# Side-chain chemistry at a nanobody interface with a response regulator

A surface that mixes charged and nonpolar groups poses a chemical problem: a binder must cover the hydrophobic parts without leaving buried charges unpaired. The site examined here, on a response regulator transcription factor from Actinomycetota, was of this kind, with acidic, basic and hydrophobic residues spread over helices and adjoining loops.

Target sequence: MLAELEALVPVAADRRHASRRPDEALTPHEQEVLALVAEGRSNREIADRLYISAKTVSVHVSNILSKLAAGGRTEAVAIARRRGLLKD

Starting nanobody: QVQLQESGGGLVQAGGSLRLSCAVSGISASYAIMYWYRQAPGKQRELVAIIFSSGFTNYADSAKGRFTISRDNTKNTVYLQMDNLKPEDTAVYYCNALRFGKDYWGQGTQVTVSS

All structures were modelled, and every effect on binding came from a computed interface score rather than an experiment. Each variant was made from and compared with the template, the best design up to that point.

## Ile33→Asn and Ile50→Leu

Combining Ile33→Asn in CDR1 with Ile50→Leu in CDR2 greatly reduced predicted binding. In the template, Ile33 lay against the target's His29 and Glu32, and Ile50 against its Tyr51. The variant could not be placed reliably. Either added polarity at position 33 or altered branching at 50 may have disturbed the packing.

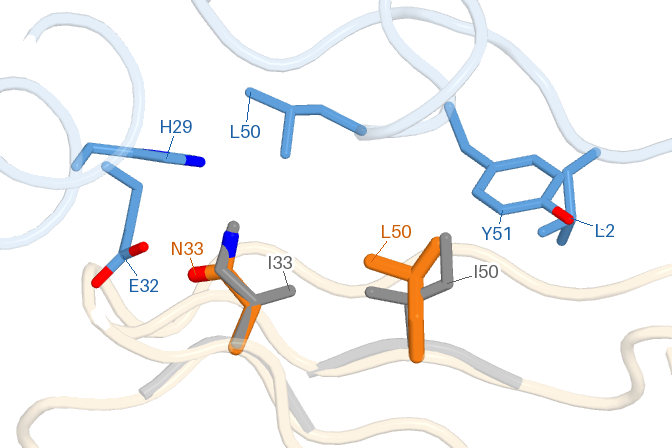
Ile33→Asn and Ile50→Leu overlaid on the template's pose near target His29, Glu32 and Tyr51, with old side chains gray, new ones orange and target residues blue. Each close-up shows one of several predicted models, with close polar atoms joined by dashes; the text counts only contacts that most of the models share.

## Leu98→Asp

Leu98→Asp in CDR3 gave a much poorer predicted binder. The leucine had rested against target Arg49. Although aspartate can pair with arginine, no dependable complex emerged, perhaps because nonpolar contact was lost and a carboxylate is costly to bury.

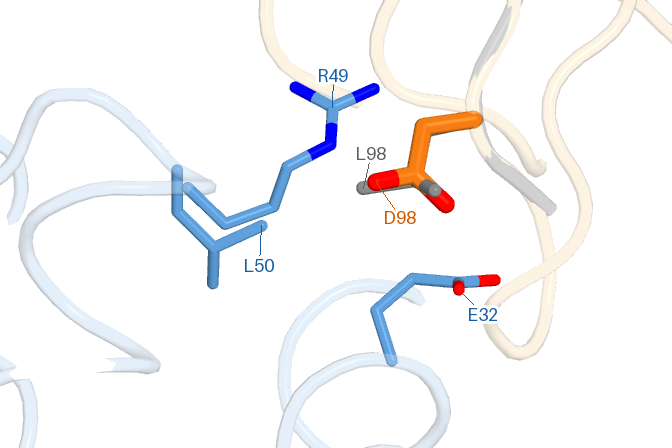
Leu98→Asp superimposed on the template's pose beside target Glu32, Arg49 and Leu50.

## Ser54→Asp

The CDR2 mutation Ser54→Asp was expected to enhance affinity and entered the template. Neither serine nor aspartate made a persistent contact with the target, so the contacts did not explain the gain.

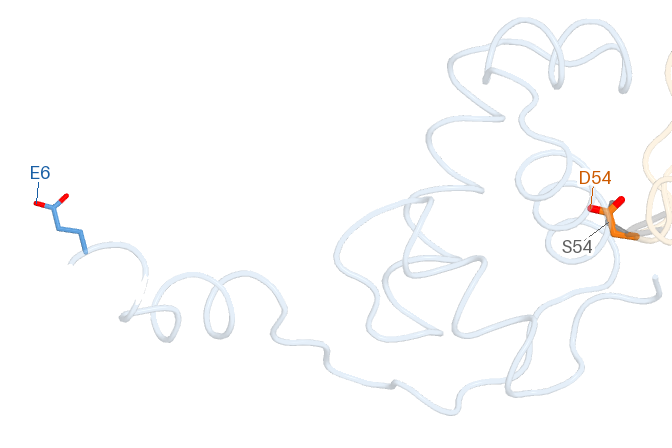
Ser54→Asp shown with target Glu6.

## Leu98→Lys

The Leu98→Lys variant was far inferior by the score, and its binding mode was uncertain. Lysine would have put a positive charge where leucine met target Arg49. Since both charges fared badly here, the position probably called for a neutral, hydrophobic side chain.

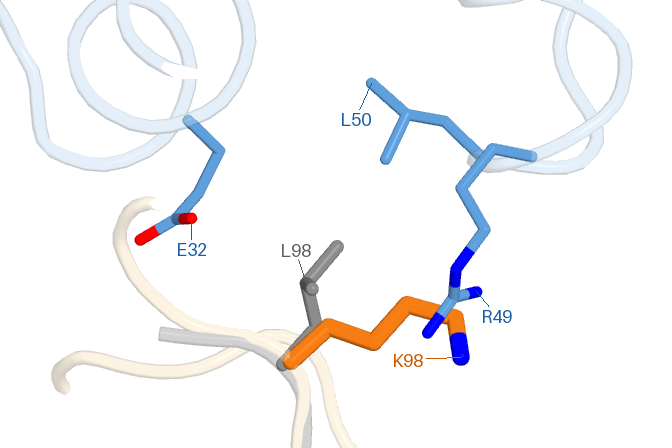
Leu98→Lys laid onto the template's pose near target Glu32, Arg49 and Leu50.

## Phe100→Gln

With Phe100→Gln in CDR3, the nanobody was predicted to bind much more weakly. Phe100 had contacted the target's Gln31 and Lys87 while its backbone hydrogen-bonded to Glu32. Glutamine offered the same backbone but yielded no reliable pose, suggesting that the ring helped seat the loop.

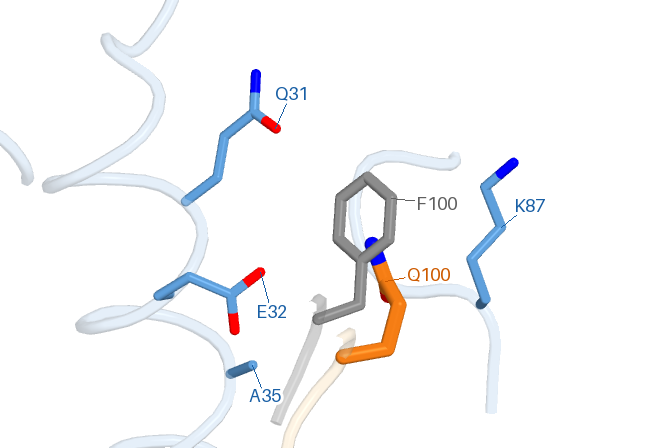
Phe100→Gln among target Gln31, Glu32, Ala35 and Lys87.

## Tyr35→Val and Arg99→His

Tyr35→Val in CDR1 and Arg99→His in CDR3 were together expected to reduce affinity sharply. Tyr35 had lain against target Arg49 and Tyr51, hydrogen-bonding to the former, while Arg99 made a hydrogen bond to target Gln31 and a salt bridge to Glu32. No trustworthy complex was obtained. Both shorter replacements may have fallen short of these partners, but their effects could not be separated.

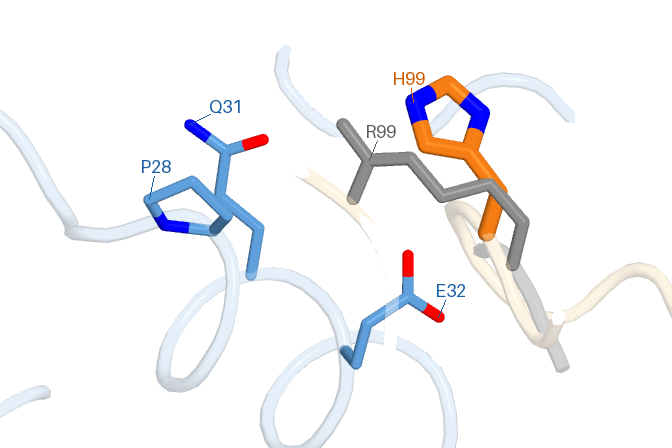
Arg99→His with target Pro28, Gln31 and Glu32.

## Ser28→Thr and Ala29→Phe

The CDR1 pair Ser28→Thr and Ala29→Phe improved predicted binding, and both were carried forward. Neither original residue had steadily engaged the target. Thr28 now hydrogen-bonded to target Asp88, whereas Phe29 made no lasting contact. Elsewhere, binder Arg99 gained a salt bridge to Asp88, Tyr31 met target Pro28, and Phe100 reached target Leu86. The loops may have settled differently, although neither mutation could be credited alone.

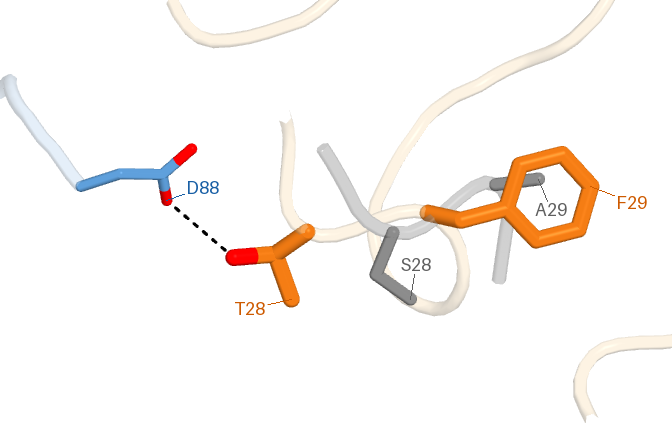
Ser28→Thr and Ala29→Phe with target Asp88, the earlier binder overlaid on the new pose.

## Tyr31→Glu

After Tyr31→Glu in CDR1, predicted binding was essentially unchanged, and tyrosine was retained. Glutamate preserved the contact with target Pro28, which binder Ser53 also gained, but sat near the like charge of target Asp88. The aromatic ring appeared dispensable.

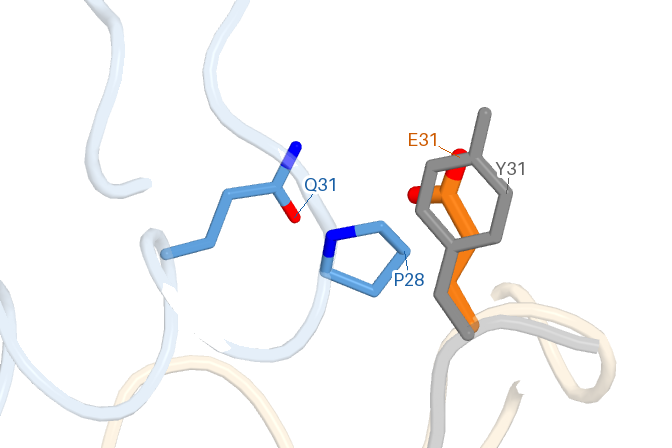
Tyr31→Glu beside target Pro28 and Gln31.

## Gly101→Lys

Gly101→Lys in CDR3 produced a far poorer predicted binder. Glycine had approached closely enough for its backbone to hydrogen-bond to target Glu32. The variant had no well-defined placement, possibly because a long side chain could not fit so near the target helix.

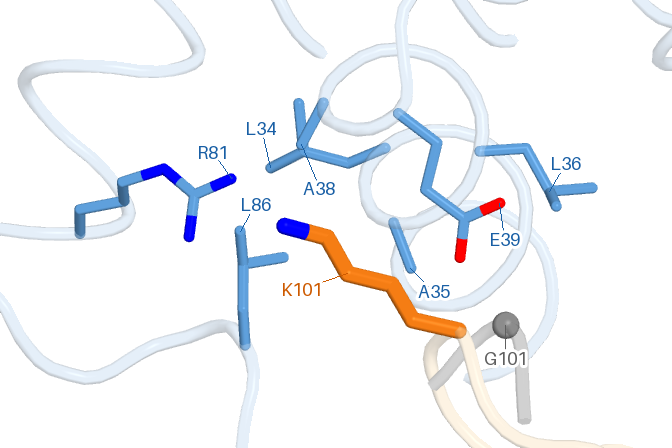
Gly101→Lys on the template's pose, with target Ala35, Leu36, Glu39 and their neighbours.

## Ser53→Thr

Ser53→Thr in CDR2 was about equal to the template by the score and was not adopted. Serine had only grazed target Pro28 and His29. Threonine packed against both and hydrogen-bonded to His29, which binder Ile33 now also touched. The extra methyl group seemed to fit, but the added contacts brought no evident advantage.

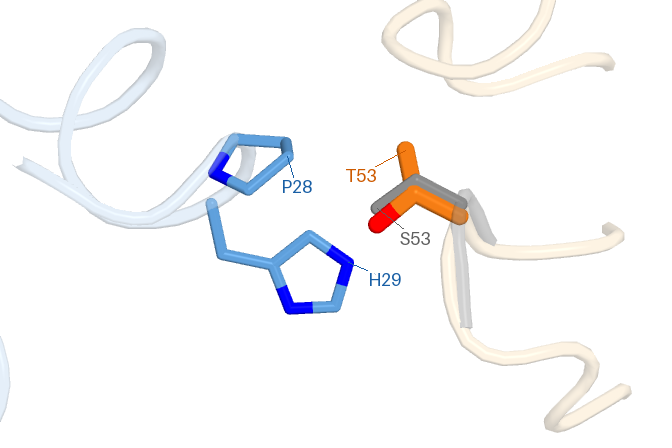
Ser53→Thr next to target Pro28 and His29.

## Arg99→Leu

The Arg99→Leu variant was predicted to bind far more weakly and could not be positioned with confidence. Arginine had hydrogen-bonded to target Gln31 and formed salt bridges with Glu32 and Asp88. Leucine could supply none of these bonds, which probably left the acidic patch without a partner.

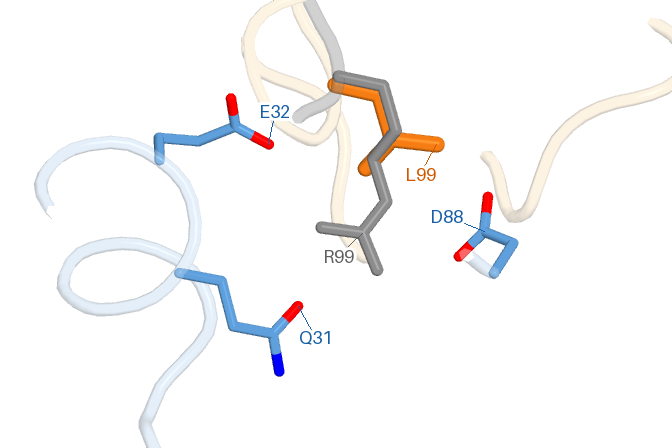
Arg99→Leu overlaid on the template's pose near target Gln31, Glu32 and Asp88.

## Ile27→Asn

Ile27→Asn in CDR1 strongly reduced predicted binding and left the pose unresolved. Isoleucine had made only marginal contact with target Asp88, too little to explain the loss. Its hydrophobic side chain may instead have supported the shape of CDR1.

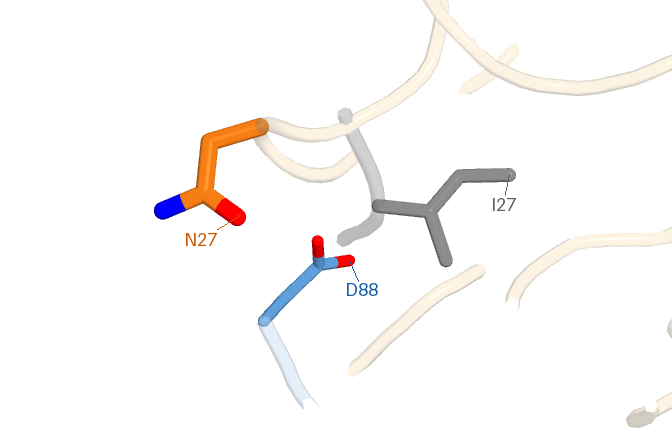
Ile27→Asn placed on the template's pose with target Asp88.

## Phe100→Tyr

Phe100→Tyr was inferior by the score. Tyrosine kept the backbone hydrogen bond to target Glu32 and the packing with Leu86, Lys87 and Asp88. It added a hydrogen bond to the Lys87 backbone but lost contact with Gln31, while binder Ser53 gained contact with target Pro28. The penalty was milder than glutamine's, consistent with a site suited to a nonpolar ring.

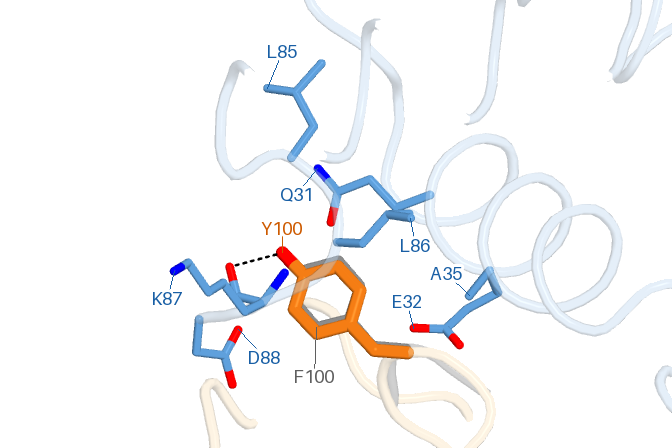
Phe100→Tyr among target Gln31, Glu32, Leu86, Lys87 and Asp88.

## Gly101→Ala

The Gly101→Ala variant was predicted to bind more tightly and became the template. Alanine preserved the backbone bond to target Glu32 and added packing against Ala35, Leu36 and Glu39, its methyl apparently filling a space too small for lysine. Binder Leu98 gained contact with Glu32, and Phe100 exchanged target Gln31 for Ala35. The improvement came even though Arg99 lost its salt bridge to Glu32.

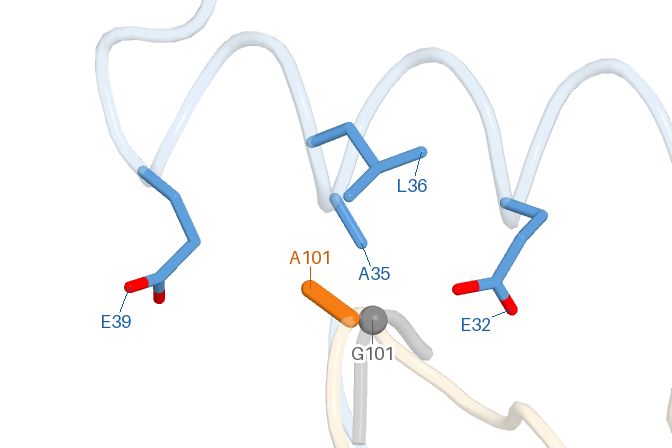
Gly101→Ala facing target Glu32, Ala35, Leu36 and Glu39.

## Ser53→Leu

Ser53→Leu was expected to reduce affinity substantially. Where serine had brushed target Pro28 and His29, leucine rested on Pro28 alone. This modest change explained little, though the tolerance of threonine suggested that leucine was too bulky or too nonpolar.

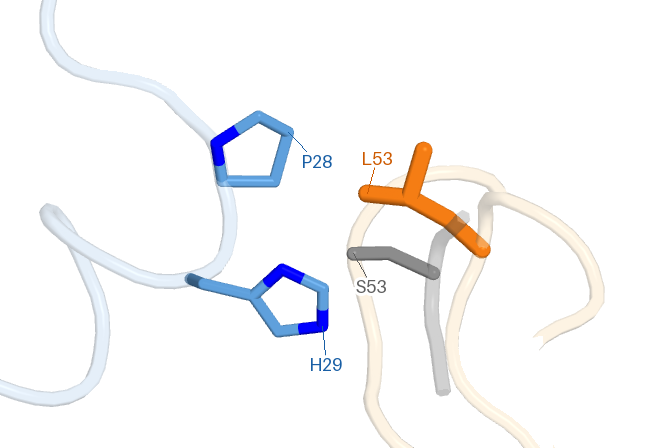
Ser53→Leu near target Pro28 and His29.

## Phe52→Leu and Ala101→Tyr

Phe52→Leu in CDR2, combined with Ala101→Tyr, made a much poorer predicted binder. Leu52 kept contact with target His29 but lost Ile52. Tyr101 touched only target Glu39, giving up Ala35, Leu36 and the backbone bond to Glu32. The hydrogen bond from binder Tyr37 to target Tyr51 and the contact of Phe100 with Ala35 also disappeared, while CDR2 made new contacts. Crowding by tyrosine may have shifted the binder, but neither mutation was tested alone.

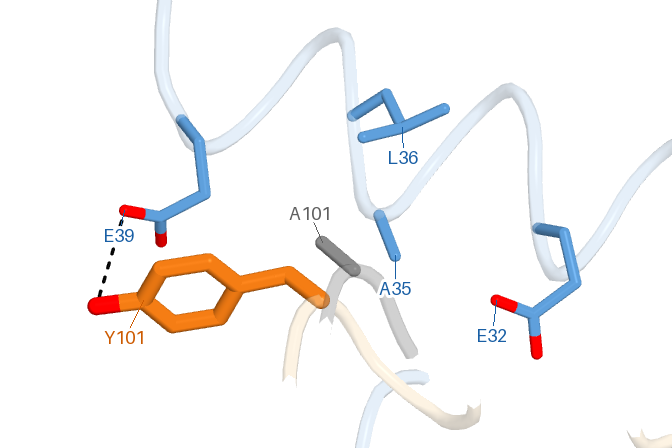
Ala101→Tyr with target Glu32, Ala35, Leu36 and Glu39.

## Asn58→Gly

Asn58→Gly in CDR2 left predicted binding about the same, and the template stood. A faint contact with target Tyr51 vanished, as did that between binder Ala101 and target Glu39. Neither seemed to contribute much.

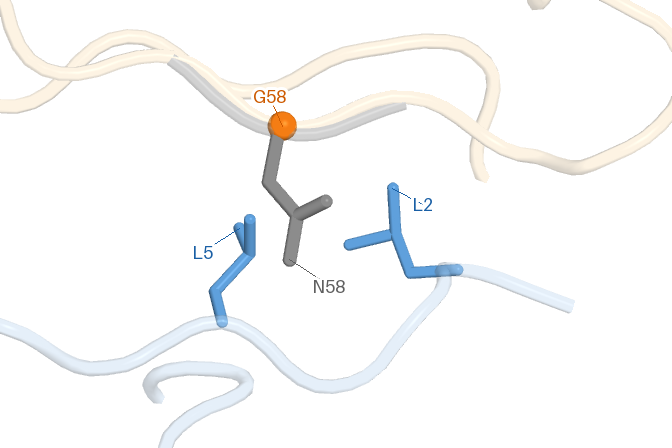
Asn58→Gly with target Leu2 and Leu5, the earlier binder superimposed on the new pose.

## Ile33→Phe

Ile33→Phe was superior by the score and was kept. Isoleucine had by then only skimmed target Glu32 and Leu50, whereas phenylalanine lay against both and extended to Pro28 and His29. Binder Phe100 regained target Gln31, although Tyr35 lost its hydrogen bond to target Arg49 and Ala101 its contact with target Glu39. The broad ring probably filled an underpacked region well enough to outweigh these losses.

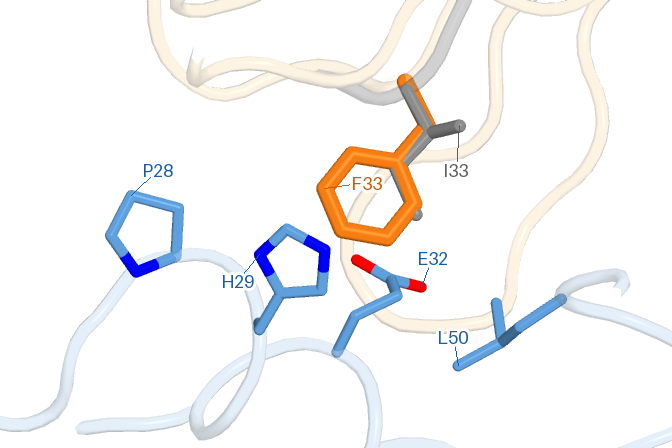
Ile33→Phe among target Pro28, His29, Glu32 and Leu50.

## Arg99→Lys

With Arg99→Lys, predicted binding was greatly reduced. Arginine had hydrogen-bonded to target Gln31 and formed a salt bridge with Asp88, but lysine made only glancing contact with these residues and Glu32. Binder Phe100 also lost Gln31, while Asp54 met target His29. Positive charge alone appeared insufficient without the reach and hydrogen-bonding geometry of the guanidinium group.

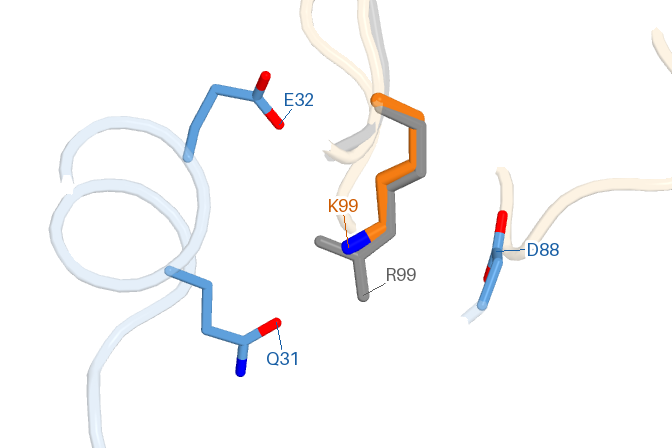
Arg99→Lys beside target Gln31, Glu32 and Asp88.

## The final design and the preferences of the site

The best design combined Ser28→Thr, Ala29→Phe, Ile33→Phe, Ser54→Asp and Gly101→Ala. It was predicted to bind far more tightly than the starting nanobody, and its interface was modelled with confidence.

Final sequence: QVQLQESGGGLVQAGGSLRLSCAVSGITFSYAFMYWYRQAPGKQRELVAIIFSDGFTNYADSAKGRFTISRDNTKNTVYLQMDNLKPEDTAVYYCNALRFAKDYWGQGTQVTVSS

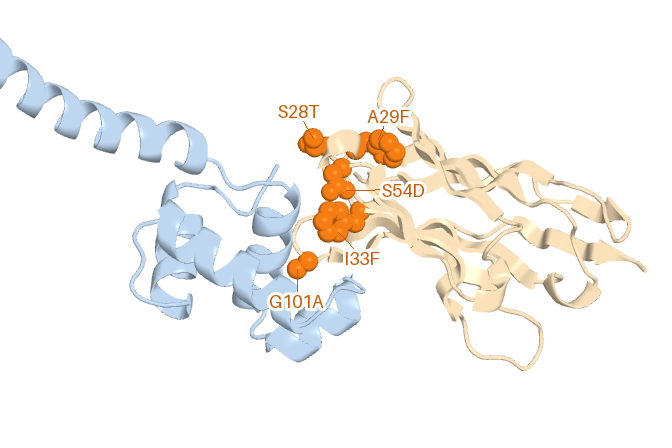
The final complex, with the target pale blue, the binder pale orange and the side chains that differ from the start as orange spheres.

The predictions favored an interface anchored by CDR3. They called for hydrophobic Leu98 against target Glu32 and Arg49, arginine specifically at 99 for Gln31 and Asp88, and phenylalanine at 100 between the target's helix and terminal loop. Alanine served best at 101, touching target Ala35 and Leu36 while the backbone at 100 and 101 bonded to Glu32. Binder Asn96 and Asp103, which were not varied, gave target Arg49 polar partners.

Outside CDR3, the predictions favored an aromatic ring at 33, the Thr28–Phe29 pair with its bond to target Asp88, and, for unclear reasons, aspartate at 54. Binder Tyr35, Tyr37, Leu47 and Ile50 surrounded target Tyr51, and Phe52 covered target His29 and Ile52, though none was tested singly. Positions 31 and 58 tolerated the mutations tried.

The predictions disfavored charge at 98, replacement of Arg99, added polarity at 27 or 100, and large side chains at 53 or 101. Overall, they favored filling space with a side chain of matching size, whereas an extra hydrogen bond or a conserved charge was not enough in itself.